# Stepwise design of a minibinder against carbon monoxide dehydrogenase subunit G

The target was carbon monoxide dehydrogenase subunit G from Halobacteriales.

Target sequence: MASEDANQDATTVSVTVERRLDAPPEVVWDSIGDISVTRAMLPGCEKLDFGVDRDYVEAGDEGTATIAIGIGPISPSFETDVEVLRRDYPEMAITASGSAAGSTFDTTADLSLAATDGGEQTDVTWDATAAVTGRVETFSGALKPVVAEVAQRFFEQLDDHVTGRTEQSD

Starting binder sequence: SDDGFGLLPMQFLFVIVIYALDFIPENGDDDDDDDDDRDDVLRRVLEIFEPMFDEARRKYEDYAKNN

Predicted structure:
Amino acid sequence: MASEDANQDATTVSVTVERRLDAPPEVVWDSIGDISVTRAMLPGCEKLDFGVDRDYVEAGDEGTATIAIGIGPISPSFETDVEVLRRDYPEMAITASGSAAGSTFDTTADLSLAATDGGEQTDVTWDATAAVTGRVETFSGALKPVVAEVAQRFFEQLDDHVTGRTEQSD
Amino acid sequence: SDDGFGLLPMQFLFVIVIYALDFIPENGDDDDDDDDDRDDVLRRVLEIFEPMFDEARRKYEDYAKNN
Repeated sequence: MASEDANQDATTVSVTVERRLDAPPEVVWDSIGDISVTRAMLPGCEKLDFGVDRDYVEAGDEGTATIAIGIGPISPSFETDVEVLRRDYPEMAITASGSAAGSTFDTTADLSLAATDGGEQTDVTWDATAAVTGRVETFSGALKPVVAEVAQRFFEQLDDHVTGRTEQSD
Repeated sequence: SDDGFGLLPMQFLFVIVIYALDFIPENGDDDDDDDDDRDDVLRRVLEIFEPMFDEARRKYEDYAKNN
């Protein structure tokens, strides 16, 4: 039995989520990467800044996000470094990295769109991988089920807007 | 725009979970391994996420109303 000491420093966790949206891929794509929408929808977001005046991110953009986590009577904030690796229809890829007390992480998330139902609907595939070190490694078994459930809940919130059930004309 | 397809936040969901998990204490270090602790960790993390999701929803609804 061979030793595997070559890359002993990080634990890798991967999650894949798929969801069908009731809109054509072109419609879904037009809103993907909108910085102001993202700032409004990102849980815990206190700041999101890519240093650009554009409405949308482009490949090569580097930014930071400040995210607050509410833990009892305190809400510590964390700064996350973000890079847009690719935004080339129908695919988008982003890396995000940072550290918290006792842990570091480097994530890559790939999002892709595929037309279905004759082009009237979109299958969204979200593939995310995190390399983590430090204290969070002791909870690596919880990462996948929690991330999957969080992603499901995020998609459920989107359904109100995609299915045309949104009543925002006031 | 009136689009509700902000999929970019999904790219951060892994990060937010990692931050939440880093704050979950791992108590009982004098005892042997407990498999039930993983279910408790999951529940605690989800309790952190519920108010965060509620706040994000309210922020987005306010954003959409202001055009």

All structures and binding changes described here were computed by structure prediction rather than measured.

## Step 1: F14P/Y19P

Both replacements fell in the binder's first helix. F14 lay among target residues including V13, V15, A128, L143 and V147, while Y19 touched I69, F78, A100 and F105 and hydrogen-bonded to T80.

Adding F14P/Y19P was predicted to weaken binding. P14 reached only the target's T107 and W126, and P19 kept only F78 and F105. Proline lacks a backbone amide hydrogen, so the pair probably strained the helix besides removing aromatic surface.

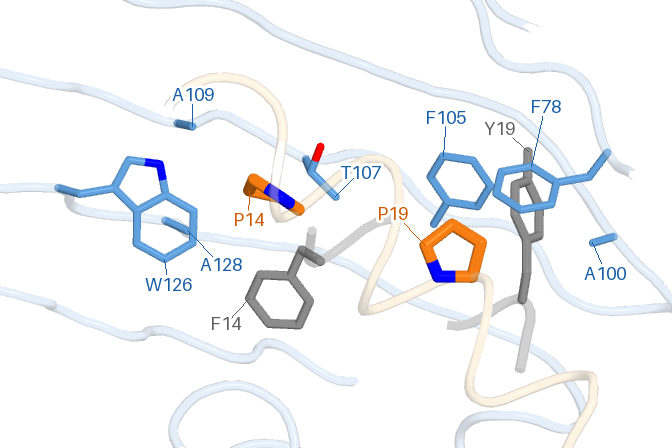
F14P/Y19P near target F78, F105, T107 and W126, with old side chains in gray, new ones in orange and target residues in blue. Throughout, dashed lines are the polar contacts of just the one model drawn; a bond that most other predictions lack is treated as absent in the text.

## Step 2: F12Y/V17F

In the same helix, F12 contacted the target's L42, A65 and V82, and V17 contacted V146, V147 and V150.

Relative to the starting design, still the best so far, F12Y/V17F seemed to disfavor the modelled complex. The binder shifted: Y12 traded target A65 for T38 and I94, and F17 lost V146. A hydroxyl in nonpolar surroundings or crowding by the new ring could have been responsible.

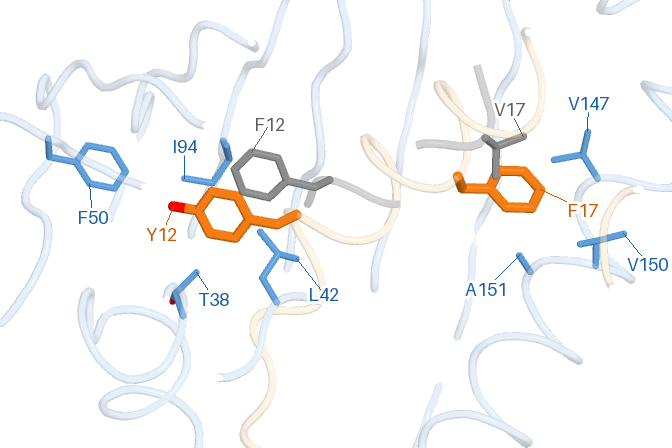
F12Y/V17F with target T38, L42, I94, V147 and V150.

## Step 3: D22S/I48L/F53Y

Binder D22, late in the first helix, hydrogen-bonded to target A101, S103 and R135. In the second helix, I48 grazed I69 and G70, and F53 rested against P43, V150 and R153.

Against the best design so far, these replacements were predicted to leave binding about unchanged, and they were not kept. S22 lost the hydrogen bonds, L48 reached target I71, and Y53 moved to F154 and Q157. Losses and gains may have cancelled.

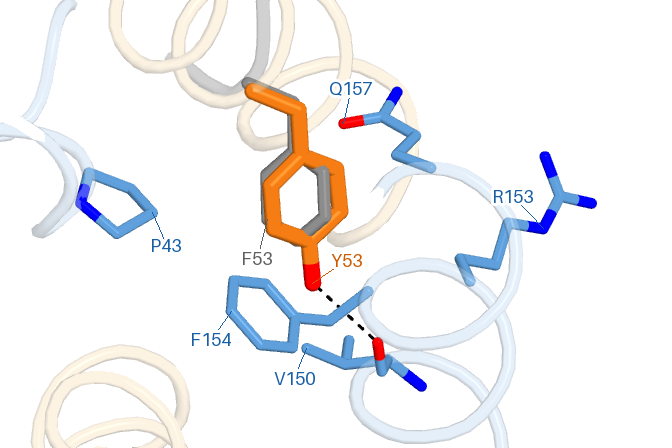
F53Y with target P43, V150, R153, F154 and Q157.

## Step 4: E26W/A56S

E26, in the binder's connecting loop, touched target F139 and hydrogen-bonded to T138. A56, in the second helix, touched P43.

The predicted outcome for E26W/A56S was a gain, and this variant became the best design so far. W26 lay against target F139 but gave up T138. S56 retained P43 and added a hydrogen bond to the M41 backbone. Either aromatic packing or the small hydroxyl's new bond could explain the gain.

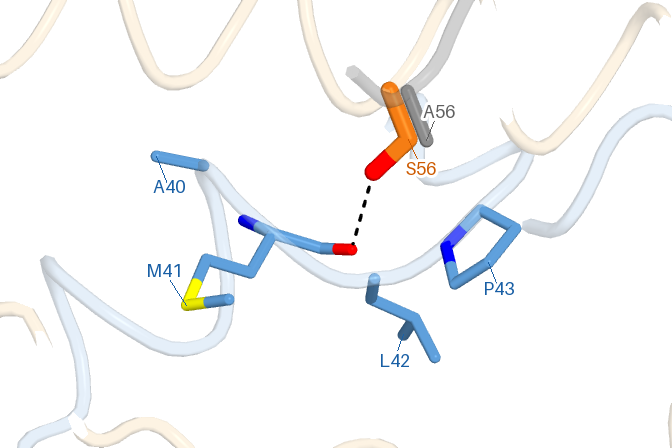
A56S beside target A40, M41, L42 and P43.

## Step 5: F12Y/M52R

Binder F12 now touched target L42 and V82, while M52, in the second helix, covered P43, I69 and G70.

In the F12Y/M52R variant, the modelled interaction was greatly weakened. Y12 added target I94. R52 hydrogen-bonded to S75 and the G70 backbone but lost I69, and those bonds may not have repaid the cost of partly burying a charge. F12Y had now appeared in two losing variants, though never alone.

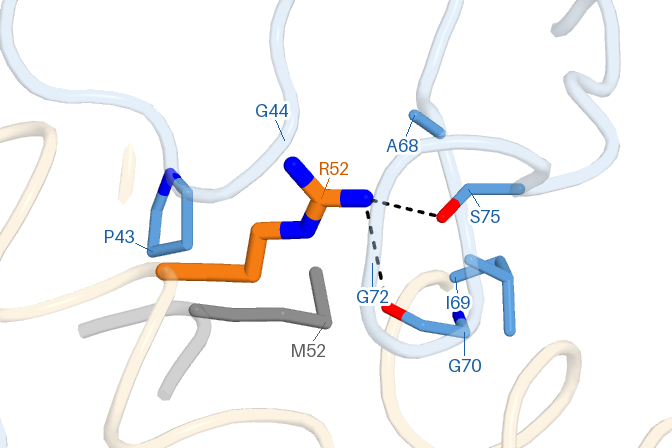
M52R with target P43, I69, G70 and S75.

## Step 6: D3N/Y19M

D3, near the binder's N-terminus, only brushed target D30 and S31. Y19 contacted I67, I69, F78, A100 and F105 and hydrogen-bonded to T80 and the E79 backbone.

Adding D3N/Y19M made no appreciable difference to predicted binding, and the pair was set aside. N3 remained peripheral. M19 kept target I69, F78 and F105 without either hydrogen bond, suggesting that nonpolar contact mattered more here than the tyrosine hydroxyl.

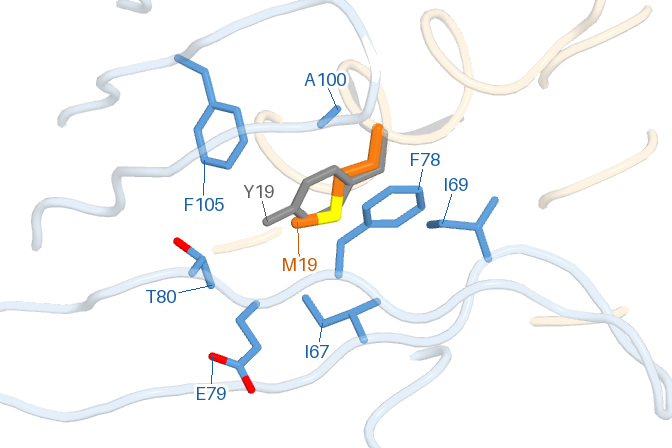
Y19M with target I69, F78, E79, T80 and F105.

## Step 7: S56L/K59V

These second-helix residues both hydrogen-bonded to the target backbone, S56 at M41 and K59 at C45. They also touched P43 and A40, respectively.

Relative to the best design so far, S56L/K59V strongly disfavored the predicted complex. L56 contacted target M41 and F154, and V59 kept A40, but both hydrogen bonds vanished. Nonpolar side chains probably suited this stretch of backbone poorly, and valine is also a weak helix former.

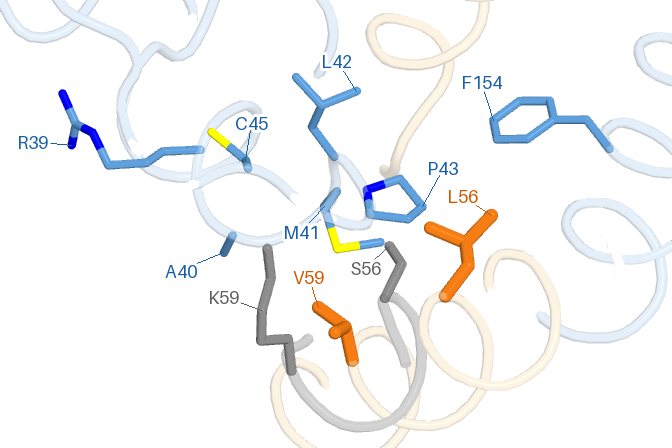
S56L/K59V with target A40, M41, P43, C45 and F154.

## Step 8: V15W/V41Y

V15, in the binder's first helix, faced target strand residues T80 and F105. V41, in the second, met F139 and A142.

V15W/V41Y was predicted to make a much poorer binder than the best design so far. Both rings kept the old partners, and W15 added target I67, so the local contacts did not explain the loss. Crowding was plausible, since binder Q11 lost target L111 and binder I16 lost P43.

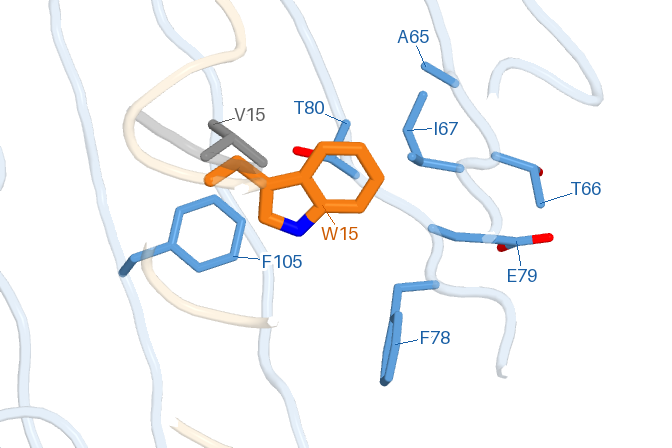
V15W with target I67, T80 and F105.

## Step 9: D3T/L13I

Binder D3 lay loosely by target D30 and S31, while L13, in the first helix, contacted V150, A151 and F154.

The computed outcome for D3T/L13I was essentially neutral, and neither replacement was retained. T3 stayed marginal, and I13 kept leucine's partners while adding target W126. This nonpolar site apparently accepted either isomer.

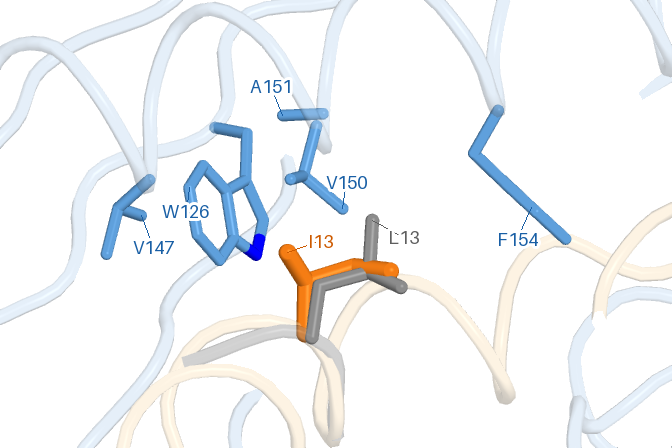
L13I with target W126, V150, A151 and F154.

## Step 10: G6P/L21V

G6, just ahead of the binder's first helix, made only glancing contacts, including target V37, M41 and L158. L21, late in that helix, touched V136, F139 and L143.

In the G6P/L21V variant, the predicted interaction was strengthened, and both replacements were carried forward. P6 settled against target V37, M41 and L158, while V21 gave up L143. Proline may have filled a gap and stiffened the entrance to the helix, where its missing amide hydrogen costs little, although its contribution was not isolated.

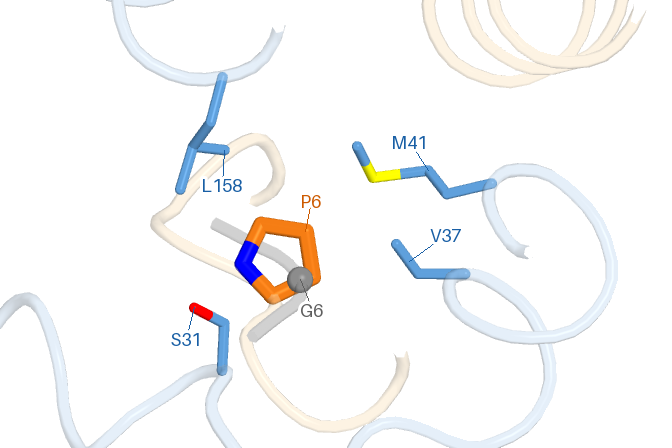
G6P with target S31, V37, M41 and L158.

## Step 11: P25I/Y63W

P25, in the binder's connecting loop, skimmed target R135. Y63, late in the second helix, lay over S36, V37 and A40.

Adding P25I/Y63W was expected to weaken binding. I25 gained target R135 and F139, but binder V21 and W26 both lost F139, and W63 lost S36. Removing the proline may have rearranged the loop at its neighbors' expense.

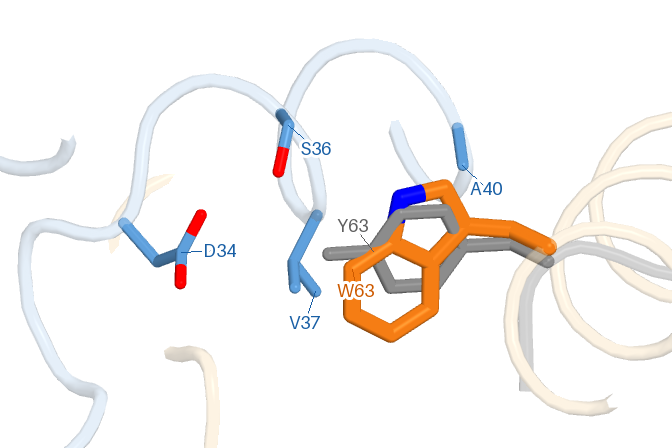
Y63W with target D34, S36, V37 and A40.

## Step 12: L7G/D22S

L7, at the start of the binder's first helix, nestled against target I32, L111 and V124. D22 hydrogen-bonded to the backbone of A101, G102 and S103 and to the S103 side chain.

Relative to the best design so far, L7G/D22S seemed to disfavor the modelled complex strongly. G7 made almost no contact, while S22 hydrogen-bonded to target S103 and R135. Because D22S had been tolerated in step 3, the emptied leucine pocket was the likelier cause, though the backgrounds differed.

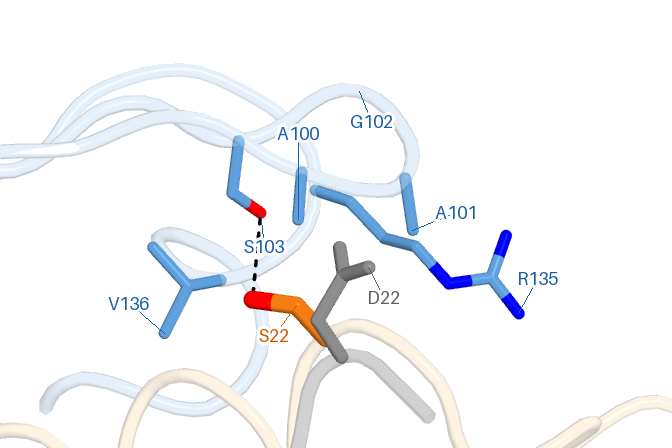
D22S with target A101, G102, S103 and R135.

## Step 13: V15K/A20K

In the binder's first helix, V15 contacted target T80, F105 and T107, and A20 lightly touched I69.

Against the best design so far, V15K/A20K was predicted to give a far poorer binder. The complex could not be modelled reliably, so no new contacts could be assigned. Placing long, charged side chains against a largely nonpolar surface was the probable difficulty.

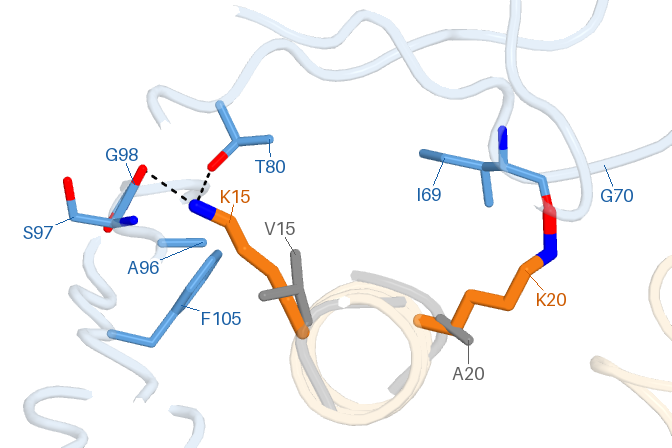
V15K/A20K with target I69, T80 and F105.

## Step 14: L7Y/F14T

Binder L7 occupied the pocket formed by target I32, L111 and V124, and F14 lay among V13, V15, A128, T129, A130, L143 and V147.

The predicted outcome for L7Y/F14T was a large loss. Y7 additionally reached target L21, V28, F155 and L158, but binder F5 lost L21, A23 and V28, as though displaced. T14 kept only faint contacts. Together with step 1, this suggested that position 14 needed a large hydrophobic side chain.

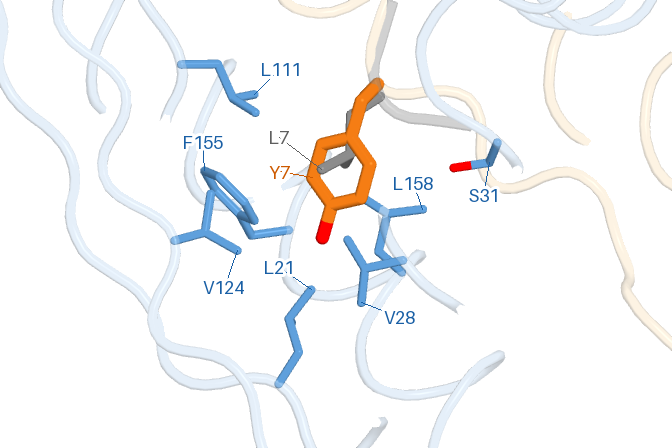
L7Y with target L21, V28, L111, V124, F155 and L158.

## Step 15: L8M/F49M/R57W

L8, in the binder's first helix, touched target G33, T38, V57, M92 and I94 and made a backbone hydrogen bond with I32. In the second helix, F49 touched V150, and R57 scarcely reached Q157.

In the L8M/F49M/R57W variant, the computed interaction was strengthened, making it the best design so far. M8 kept only target T38 and M92, and M49 kept V150. W57 spread across M41, Q157, L158 and H161 and hydrogen-bonded to Q157. The indole's new contacts offered the simplest explanation, but it was not tested alone.

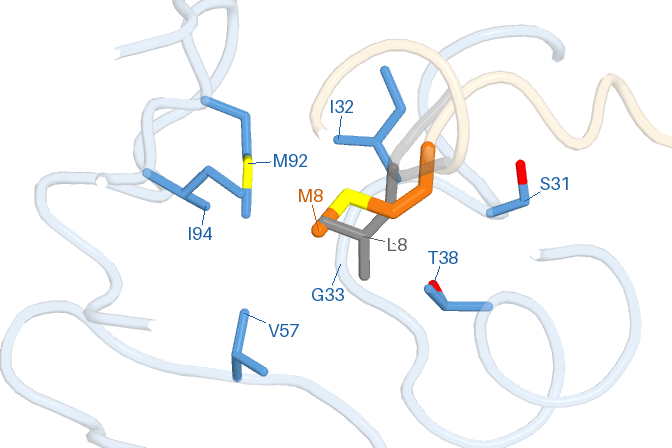
L8M with target I32, T38, V57, M92 and I94.

## Step 16: F5I/V21F

F5, in the binder's N-terminal loop, contacted target L21, A23, V27, V28, L158 and V162. Binder V21 touched V136 and F139.

Adding F5I/V21F left predicted binding about the same, and the pair was not adopted. I5 retained target V27, V28 and V162 and a backbone hydrogen bond to S31, while F21 added L143 and V146. Contact lost at one site may have been recovered at the other.

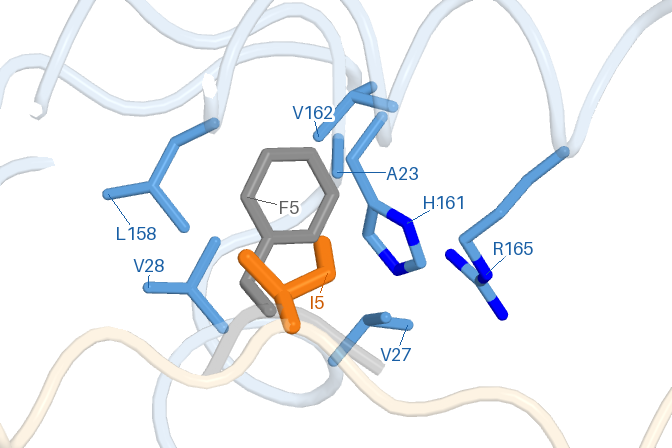
F5I with target A23, V27, V28, L158 and V162.

## The final design

The best design overall came from step 15. It carried G6P/L8M/L21V/E26W/F49M/A56S/R57W, had a confidently modelled interface, and was predicted to bind far better than the starting design.

Final binder sequence: SDDGFPLMPMQFLFVIVIYAVDFIPWNGDDDDDDDDDRDDVLRRVLEIMEPMFDESWRKYEDYAKNN

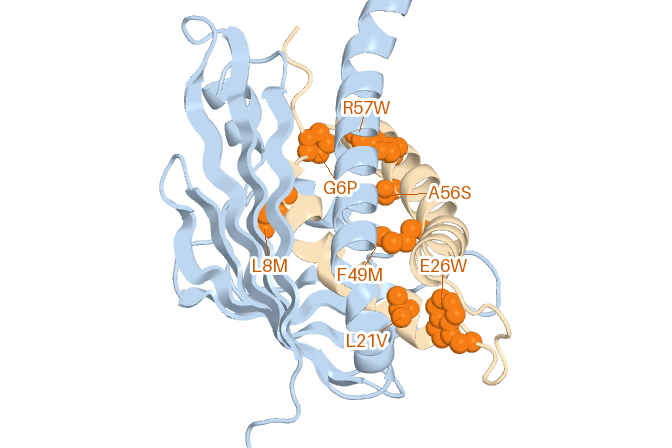
The final complex, with the target in pale blue, the binder in pale orange and side chains that differ from the start as orange spheres.

## What the target wants from a binder

The predictions favored a hydrophobic first helix lying between the target's strands and helices. Its likely anchors were leucine at binder position 7, against target I32, L111 and V124, and phenylalanine at 14, against V13, V15 and V147. Positions 12, 15 and 17 fared best with their original phenylalanine and valines, whereas 5, 13, 19 and 21 tolerated some other nonpolar side chains.

Around this core, the predictions favored proline at binder position 6, tryptophan at 26 against target F139, methionine at 52 over P43 and I69, and tryptophan at 57 beside M41 and H161. Serine at 56 and lysine at 59 supplied hydrogen bonds to the target backbone.

Since replacements always came in groups, these preferences remained inferences. The predictions argued against proline within the first helix, shrinking its anchors, putting charges on nonpolar surfaces, replacing valines with large rings at 15, 17 and 41, and making 56 and 59 nonpolar.